The binder covered a mostly loop-built patch on the putative exodeoxyribonuclease 8 PDDEXK-like domain-containing protein from Micromonospora, with a helix at either edge. Exposed backbone and acidic side chains lay there among prolines and leucines.

Target sequence: MTTTTVLEVTEPGIHPDMPEDVYHRDPVPGGSLSSSGARKLLETCPARFDYERRNPPPSRDEFDLGKAFHTKVLGTGAETVVCDFRDWKTKPAQEAKKAAYAAGKVPLLAHQAADVDAMTDAVRSHPIAGALLSKGDVEQSLFWTDDRTGIWRRARLDLLRTDAIVDLKSCESADGEHVAKAIARYGYHAQADFYLEGARALGLGELPFLFVFVEKRPPHLIHVVQLGPDELAAGRHLNNRAIDRFAECQRTGVWPGYADDITTISLPPYALRNLEY

Starting binder, a 93-residue helical minibinder: MRRRSSRELNRELRRRYARLVDIVTSPGDPRSRRRNRREFEEGLRELRRIAREADPEDAIALLIWYYAFRNLLVSFARRFERADDRDDRDDRR

In silico complex, binder last:
């Protein structure tokens, strides 16, 4: 923001060069719903969602490896800084980490930077993933209005090809069973549908959607996957719930918390194991 | 044998893909089941024919479209395969 006027988005469109920080601050004057915002809204409550979009939480270092990996592979994004420490426990290490965040950079330990380099090499040498990533427009910011509700929505695509949307994921295991569980748990099928709806709304038509999963640990195995129509429909259902909730809150100006009254909590079955009644 | 530009190839495959997506995502209609299956199989035949004519530089695009088309066909077959199985059991005595 030191050299650029803050961009306001008032018309649907695709922004090839929007800075990541401008996108995440939401340049739509009345606010817009992102895919991650939709998950937050459903997983917490409207009050928590509204508070955190106005008061962004501090950066969390557990996400720094994934951010650095995206930047290295896609060639754009927050700059990394390698901090020559074994861990973050010492005062000099903490000060270096804090200074990196203040400068808008992603701090990495030396071994994390080596892992990012190895993951990037694995992706670029993979016959399918490497070919996918060799062409297309990186970090495209999409803004559109939802036809059904009139709310503004936004998405930031890792890679937009003429023949697909491609999204990078780092993971512990790229095995098919683990990938399926991760998609369902983290709502990646909702993310995929959200991005595809944006592409349709902006005149890009129907596109395939591909995830490139890369394992964080050596040898950094890769799994390129797609979702079927049923999986995308399940994601759409989640998105529509979030869209409806956002639209209602925006219309009324009321962003409810968790409960109006005392709640009786039921525990999951594993916490009740060994009850003999 | 005619070579298509990458734009022409992508435009044609996008049109076919959009039509197949519409078929798969539309409400079920048993009466159109065989017609829609035939359209899917014809789409894959055309994709294979186009692939034989395409330049090597289009290889990744054709791979993307091939698996995208197959994905829709598999989903369509599963959707109506279960319905066919119920119809067959119901027709038995």
């Amino acid at each position: 923001m030191t050299t650029t006027t803050v961009l306001e988005v008032t018309e649907p469109g695709i922004h090839p060069d929007m800075p990541e920080d401008v996108y995440h601050r939401d340049p739509v004057p009345g606010g817009s719903l992102s895919s991650s915002g939709a998950r937050k809204l459903l997983e917490t409550c409207p009050a928590r969602f509204d508070y955190e979009r106005r008061n962004p939480p501090p950066s969390r270092d557990e996400f720094d490896l994934g951010k650095a990996f995206h930047t290295k592979v896609l060639g754009t994004g927050a700059e990394t800084v390698v901090c020559d420490f074994r861990d973050w426990k010492t005062k000099p290490a903490q000060e270096a980490k804090k200074a990196a965040y203040a400068a808008g950079k992603v701090p990495l330990l030396a071994h994390q930077a080596a892992d990012v380099d190895a993951m990037t090499d694995a992706v670029r040498s993979h016959p399918i993933a490497g070919a996918l990533l060799s062409k297309g427009d990186v970090e495209q910011s999409l803004f559109w209005t939802d036809d059904r509700t009139g709310i503004w929505r936004r998405a930031r695509l890792d890679l937009l090809r003429t023949d697909a949307i491609v999204d990078l994921k780092s993971c512990e295991s790229a095995d098919g069973e683990h990938v399926a569980k991760a998609i369902a748990r983290y709502g990646y099928h909702a993310q995929a549908d959200f991005y595809l709806e944006g592409a349709r709304a902006l005149g890009l038509g129907e596109l395939p959607f591909l995830f490139v999963f890369v394992e964080k640990r050596p040898p950094h195995l890769i799994h390129v996957v797609q979702l079927g129509p049923d999986e995308l429909a399940a994601g759409r259902h989640l998105n529509n719930r979030a869209i409806d909730r956002f639209a209602e809150c925006q219309r009324t100006g009321v962003w409810p918390g968790y409960a109006d009254d005392i709640t009786t909590i039921s525990l999951p079955p594993y916490a009740l194991r060994n009850l003999e009644y | 044998m005619r070579r298509r530009s990458s734009r022409e190839l992508n435009r044609e495959l996008r049109r076919r893909y959009a039509r197949l997506v519409d078929i798969v995502t539309s409400p079920g209609d048993p009466r159109s089941r065989r017609r829609n299956r035939r359209e899917f199989e014809e789409g894959l035949r055309e994709l294979r024919r186009i692939a034989r004519e395409a330049d090597p530089e289009d290889a990744i695009a054709l791979l993307i479209w091939y698996y995208a088309f197959r994905n829709l066909l598999v989903s369509f077959a599963r959707r109506f395969e279960r319905a066919d199985d119920r119809d067959d059991r119901d027709d038995r005595r």

The binder's first and third helices faced a central target loop running from Leu204 to Pro208. Around it lay Thr162 and Asp163, a hydrophobic patch of Ile128, Ala131 and Leu132, and the stretch from Gln226 to Glu231. Below, every residue numbered above 100 belongs to the target, and the rest to the binder.

All structures and effects were computed, and none was confirmed by experiment. Each variant was built on, and compared with, the best design so far, called the baseline.

## Variant 1: Tyr17Asn/Ala68Leu

Tyr17, in the first helix, lay across target Glu206, Leu207 and Pro208, while Ala68, in the third, met the same proline. Replacing both gave a large predicted loss, and the complex could not be modelled reliably. Asparagine lacks the ring's broad surface, and leucine may have been too bulky for alanine's place, but either replacement could have been responsible.

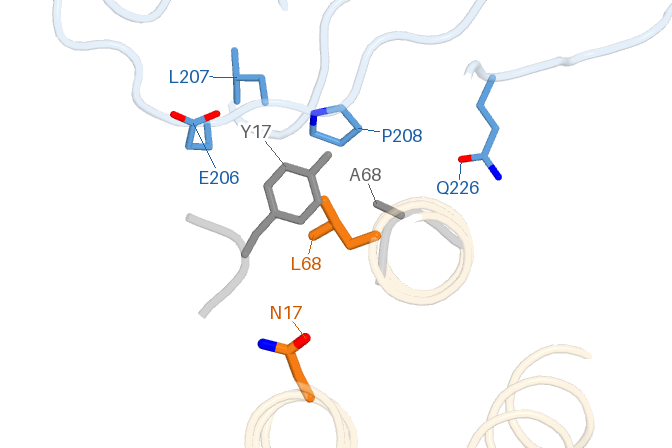
Tyr17Asn/Ala68Leu beside target Glu206, Leu207, Pro208 and Gln226, with old side chains gray, new ones orange and target residues blue. Dashes in these pictures mark polar contacts in a single prediction; the discussion ignores those that don't recur across predictions.

## Variant 2: Arg14Ser/Phe69Tyr

Arg14 hydrogen-bonded to the backbone of target Thr162 and Leu204 and leaned on Leu207, whereas Phe69 made no regular contact. The variant ranked level with the baseline and was not kept. Ser14 only grazed Glu206, and Tyr69 stayed clear of the target. Tyr17 lost Pro208, while Ala61 settled against Asp163. Arginine's hydrogen bonds thus appeared dispensable, at least in this combination.

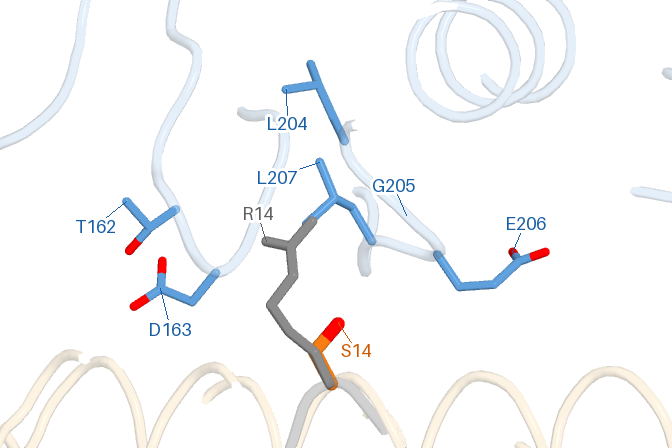
Arg14Ser near target Thr162, Asp163 and the loop from Leu204 to Leu207.

## Variant 3: Ile50Leu/Trp65Ile/Phe76Leu

Trp65, in the third helix, rested against target Asp163 and Pro208. Neither Ile50, in the second helix, nor Phe76, in the third, touched the target consistently. This combination ranked far worse and yielded no trustworthy binding arrangement. Losing the tryptophan ring was the obvious suspect, though the other replacements could have disturbed the binder's own packing.

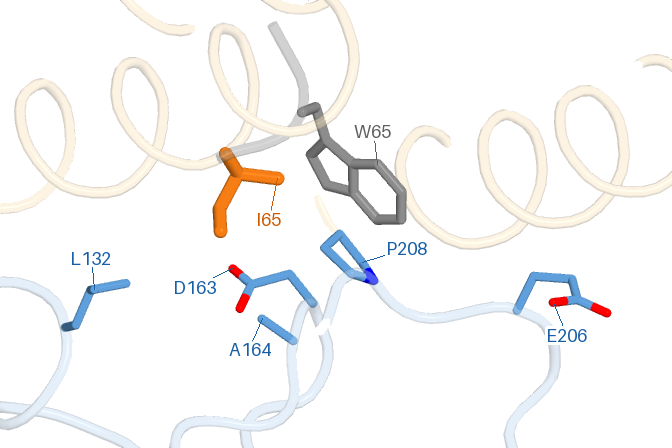
Trp65Ile with target Leu132, Asp163, Ala164, Glu206 and Pro208.

## Variant 4: Ala61Ser/Trp65Ile

Ala61 just brushed target Asp163, one helical turn from where Trp65 covered Asp163 and Pro208. Together, the replacements were expected to hurt. Ser61 formed a hydrogen bond to Asp163, but Ile65 scarcely reached Pro208, and Ile64 lost Asp163. Asn10 also traded its bond to the Thr162 backbone for another with that residue. The added hydroxyl apparently could not make up for the missing ring.

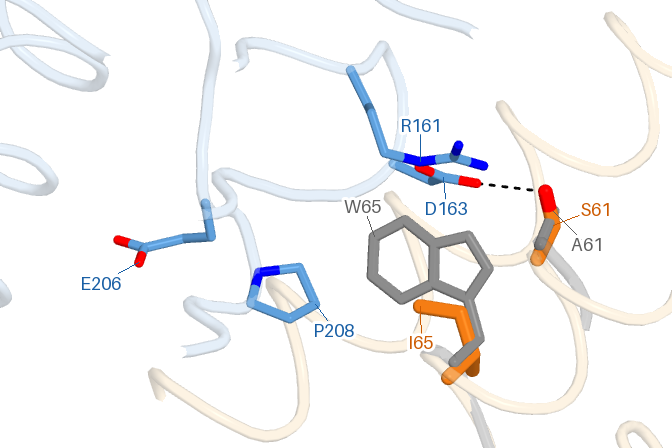
Ala61Ser/Trp65Ile facing target Arg161, Asp163, Glu206 and Pro208.

## Variant 5: Ser75Gly/Ala77Leu

Farther along the third helix, Ser75 sat against target Pro229, and Ala77 had no lasting contact. The result was a predicted gain, and this pair entered the baseline.

Gly75 hardly touched the proline and Leu77 stayed off the target, but Arg79 now met Pro229, hydrogen-bonded to its backbone and formed a salt bridge with Asp230. Removing the serine side chain may have let this end of the helix sit differently, or leucine may have steadied it. The two effects were not separated.

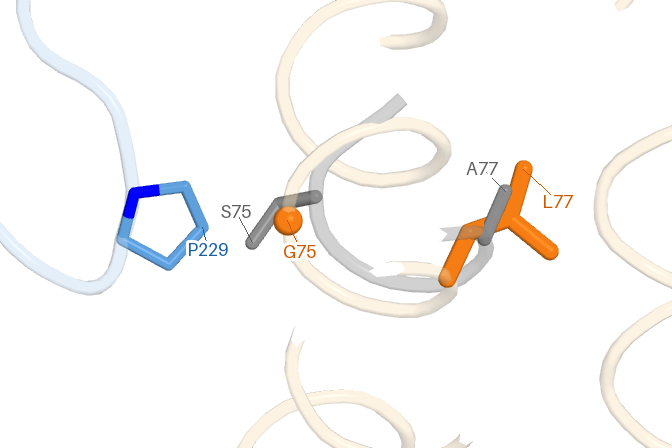
Ser75Gly/Ala77Leu with target Pro229.

## Variant 6: Arg11Ala/Ala61Ser/Phe69Tyr

Arg11 and Phe69 were not regular interface residues, and Ala61 made only light contact with target Asp163. This variant ranked better, and all three replacements were carried forward.

Ser61 hydrogen-bonded to Asp163, this time with Trp65 intact. Arg78 gained a salt bridge to Glu231, Arg14 left Leu207, and Ala11 and Tyr69 remained off the target. A small hydroxyl suits a nearby carboxylate, making serine a plausible contributor, although it was never tested alone.

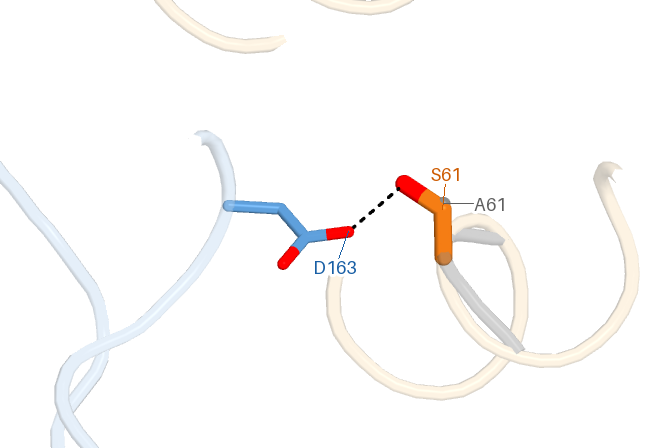
Ala61Ser next to target Asp163.

## Variant 7: Ile64Leu/Tyr67Asn/Arg82Phe

Ile64 nestled among target Leu132, Asp163, Ala164 and Pro208. Tyr67 made a backbone hydrogen bond with Gln226, and Arg82 paired with Asp230 in the current baseline. The predicted effect was negligible, so the baseline stood.

Leu64 exchanged Leu132 for Leu210 while keeping its other neighbours, and Asn67 preserved the backbone bond. Phe82 gave up the salt bridge, and Arg14 returned to Leu207. A similarly sized hydrophobe seemed sufficient at 64, and the ring at 67 seemed optional.

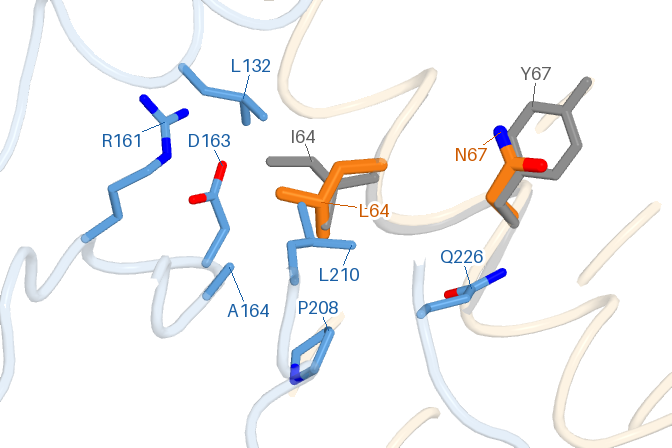
Ile64Leu/Tyr67Asn among target Leu132, Asp163, Ala164, Pro208, Leu210 and Gln226.

## Variant 8: Val21Ile/Phe76Leu

Val21, in the first helix, touched target Glu206, while Phe76 had no stable partner on the target. Conservative as they were, these replacements were expected to hurt badly.

Neither new side chain engaged the target, and Asn10 and Arg14 lost their bonds to its backbone, suggesting that the first helix had shifted. Phe76Leu had also been in variant 3, so the phenylalanine may have supported the binder's shape. The contacts alone did not establish the cause.

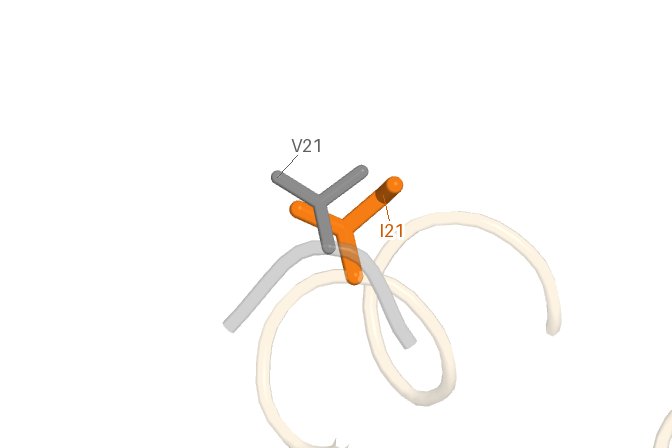
Val21Ile, with the old binder laid onto the new pose and no target residue near enough to draw.

## Variant 9: Val21Ile/Trp65Ile/Asp84Ser

Val21 met target Glu206, Trp65 spanned Asp163 and Pro208, and Asp84 lay outside the interface. A large predicted loss followed. Ile21 kept Glu206 and Ser84 stayed uninvolved, but Ile65 lost the target altogether. The Asn10 bond to Thr162, the Ile64 contact with Asp163 and the Arg78 salt bridge also disappeared. The resemblance to variant 4 pointed toward the missing tryptophan.

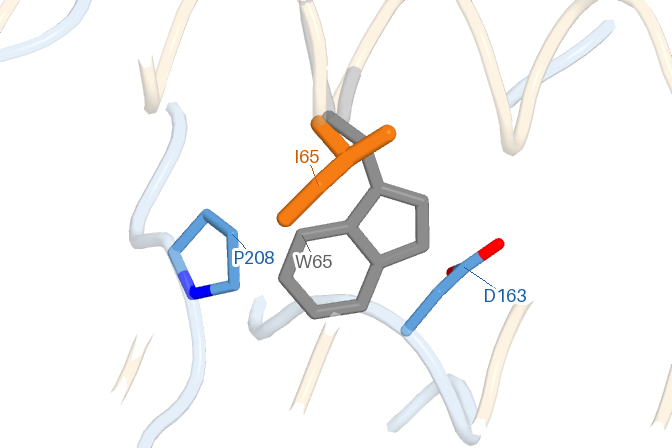
Trp65Ile opposite target Asp163 and Pro208.

## Variant 10: Val21Ile/Asp22Glu/Arg82Lys

Val21 rested on target Glu206, its neighbour Asp22 made no persistent contact, and Arg82 bridged to Asp230. The ranking was essentially unchanged, and nothing was carried forward.

Ile21 still reached Glu206, while Glu22 and Lys82 held no target partner. Isoleucine could therefore be accommodated at 21, shifting suspicion in variant 8 toward Phe76Leu. For a second time, the Arg82 salt bridge vanished without apparent cost, as often happens with solvent-exposed ion pairs.

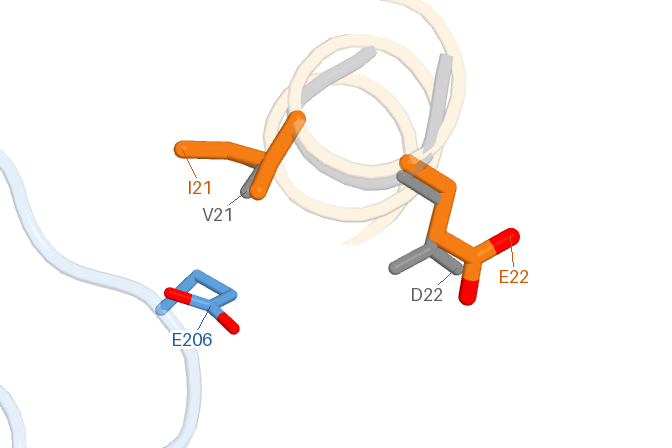
Val21Ile/Asp22Glu near target Glu206.

## Variant 11: Tyr17His/Val21Ile/Tyr67Glu

Tyr17 covered the target loop from Glu206 to Pro208, Val21 touched Glu206, and Tyr67 made its backbone bond with Gln226. The variant ranked much worse than the baseline.

Ile21 and Glu67 preserved those contacts, but His17 retained only Glu206. Asn10 lost Thr162, Arg14 lost Leu204 and Ala18 lost Glu206, although Phe76 reached Pro229. The smaller, more polar histidine probably covered the loop poorly. Adding a negative charge at 67 near an acidic surface may also have contributed.

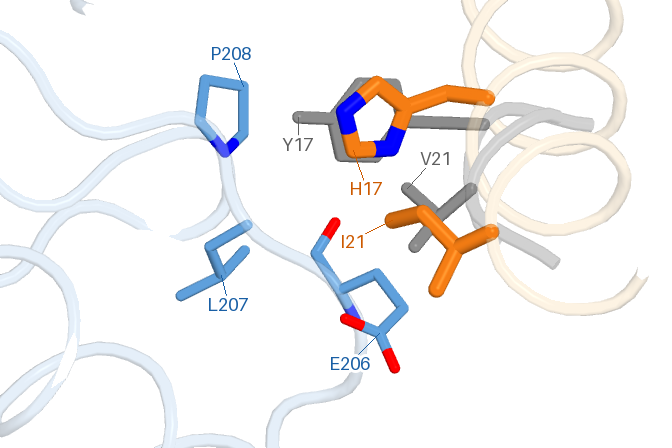
Tyr17His/Val21Ile along target Glu206, Leu207 and Pro208.

## Variant 12: Arg14His/Ile64Ala

Arg14 bonded to the backbone of target Thr162 and Leu204, and Ile64 filled the space between Leu132, Asp163, Ala164 and Pro208. The predicted loss was severe, with no dependable model of the complex. Since serine had been tolerated at 14 and leucine at 64, the likelier explanation was that alanine left a hydrophobic gap. A poor fit for histidine could not be excluded.

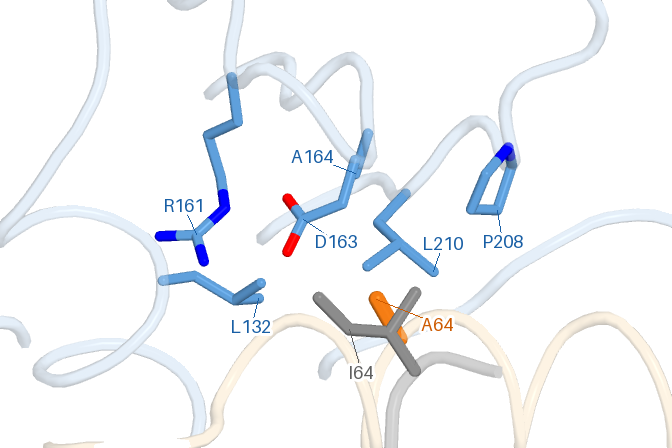
Ile64Ala amid target Leu132, Asp163, Ala164, Pro208 and Leu210.

## Variant 13: Tyr17His/Trp65Ile

Tyr17 and Trp65 both met target Pro208, the tyrosine also touching Glu206 and Leu207 and the tryptophan Asp163. Shrinking both was expected to hurt greatly. His17 kept Glu206 and Pro208 but lost Leu207, and Ile65 only skimmed the proline. As in variant 9, Asn10 lost Thr162, Ile64 lost Asp163 and Arg78 lost Glu231. Aromatic faces pair well with proline, and these large rings probably helped seat the whole binder.

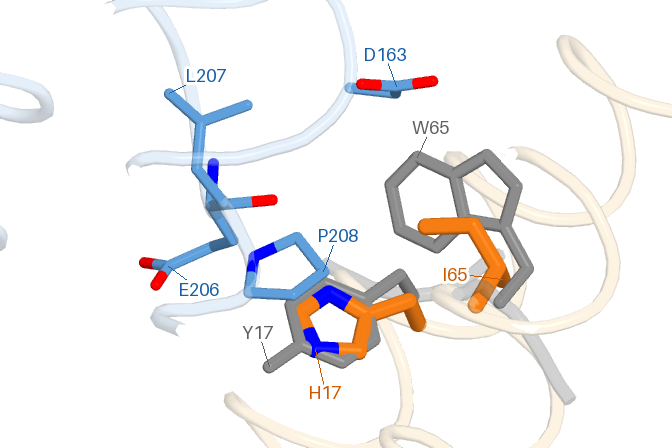
Tyr17His/Trp65Ile around target Asp163, Glu206, Leu207 and Pro208.

## Variant 14: Asn10Val/Tyr67Gln/Asn71Asp

Asn10 hydrogen-bonded to the backbone of target Thr162, and Tyr67 had its backbone bond with Gln226. Asn71 lay against Gln226 and bonded to the Leu227 backbone. This set ranked far worse.

Gln67 kept its bond, but Val10 left the target and Asp71 retained only the Gln226 contact. Leu72 met Pro229, while the Arg78 salt bridge broke. Neither valine nor a charged aspartate can donate a side-chain hydrogen bond as asparagine does, which may explain the loss, though their shares remained unresolved.

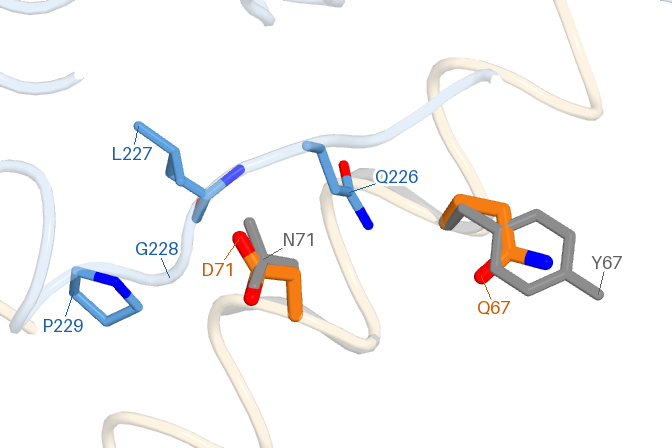
Tyr67Gln/Asn71Asp beside target Gln226, Leu227, Gly228 and Pro229.

## What this target wanted

The best design was variant 6, carrying Arg11Ala/Ala61Ser/Phe69Tyr/Ser75Gly/Ala77Leu relative to the start. It ranked better than the starting binder and had a confidently predicted interface.

Final sequence: MRRRSSRELNAELRRRYARLVDIVTSPGDPRSRRRNRREFEEGLRELRRIAREADPEDAISLLIWYYAYRNLLVGFLRRFERADDRDDRDDRR

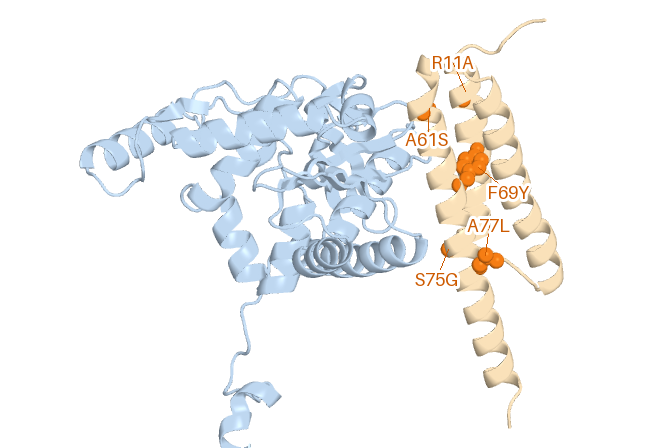
The final complex, with the target pale blue, the binder pale orange and side chains that differ from the start as orange spheres.

The predictions favored a close hydrophobic fit around target Pro208: large aromatics at binder positions 17 and 65, isoleucine or leucine at 64, and possibly a small residue at 68. Ile60 and Leu63 covered the Ile128 patch, but were never varied.

Around that core, they favored hydrogen-bond donors, with Asn10 at the Thr162 backbone, Asn71 at the Leu227 backbone and Ser61 at Asp163. Gly75 and Leu77 were favored as a pair. Arginines complemented the acidic edge, with Arg78 meeting Glu231 and Arg82 meeting Asp230 in the final model, though the latter appeared expendable. Positions 14, 21 and 67 also showed some latitude.

The predictions argued against shrinking Tyr17, Ile64 or Trp65, replacing both asparagines, or exchanging Phe76 for leucine despite its place outside the interface. Because replacements were always combined, these preferences remained inferences, with the case for keeping Trp65 the most often repeated.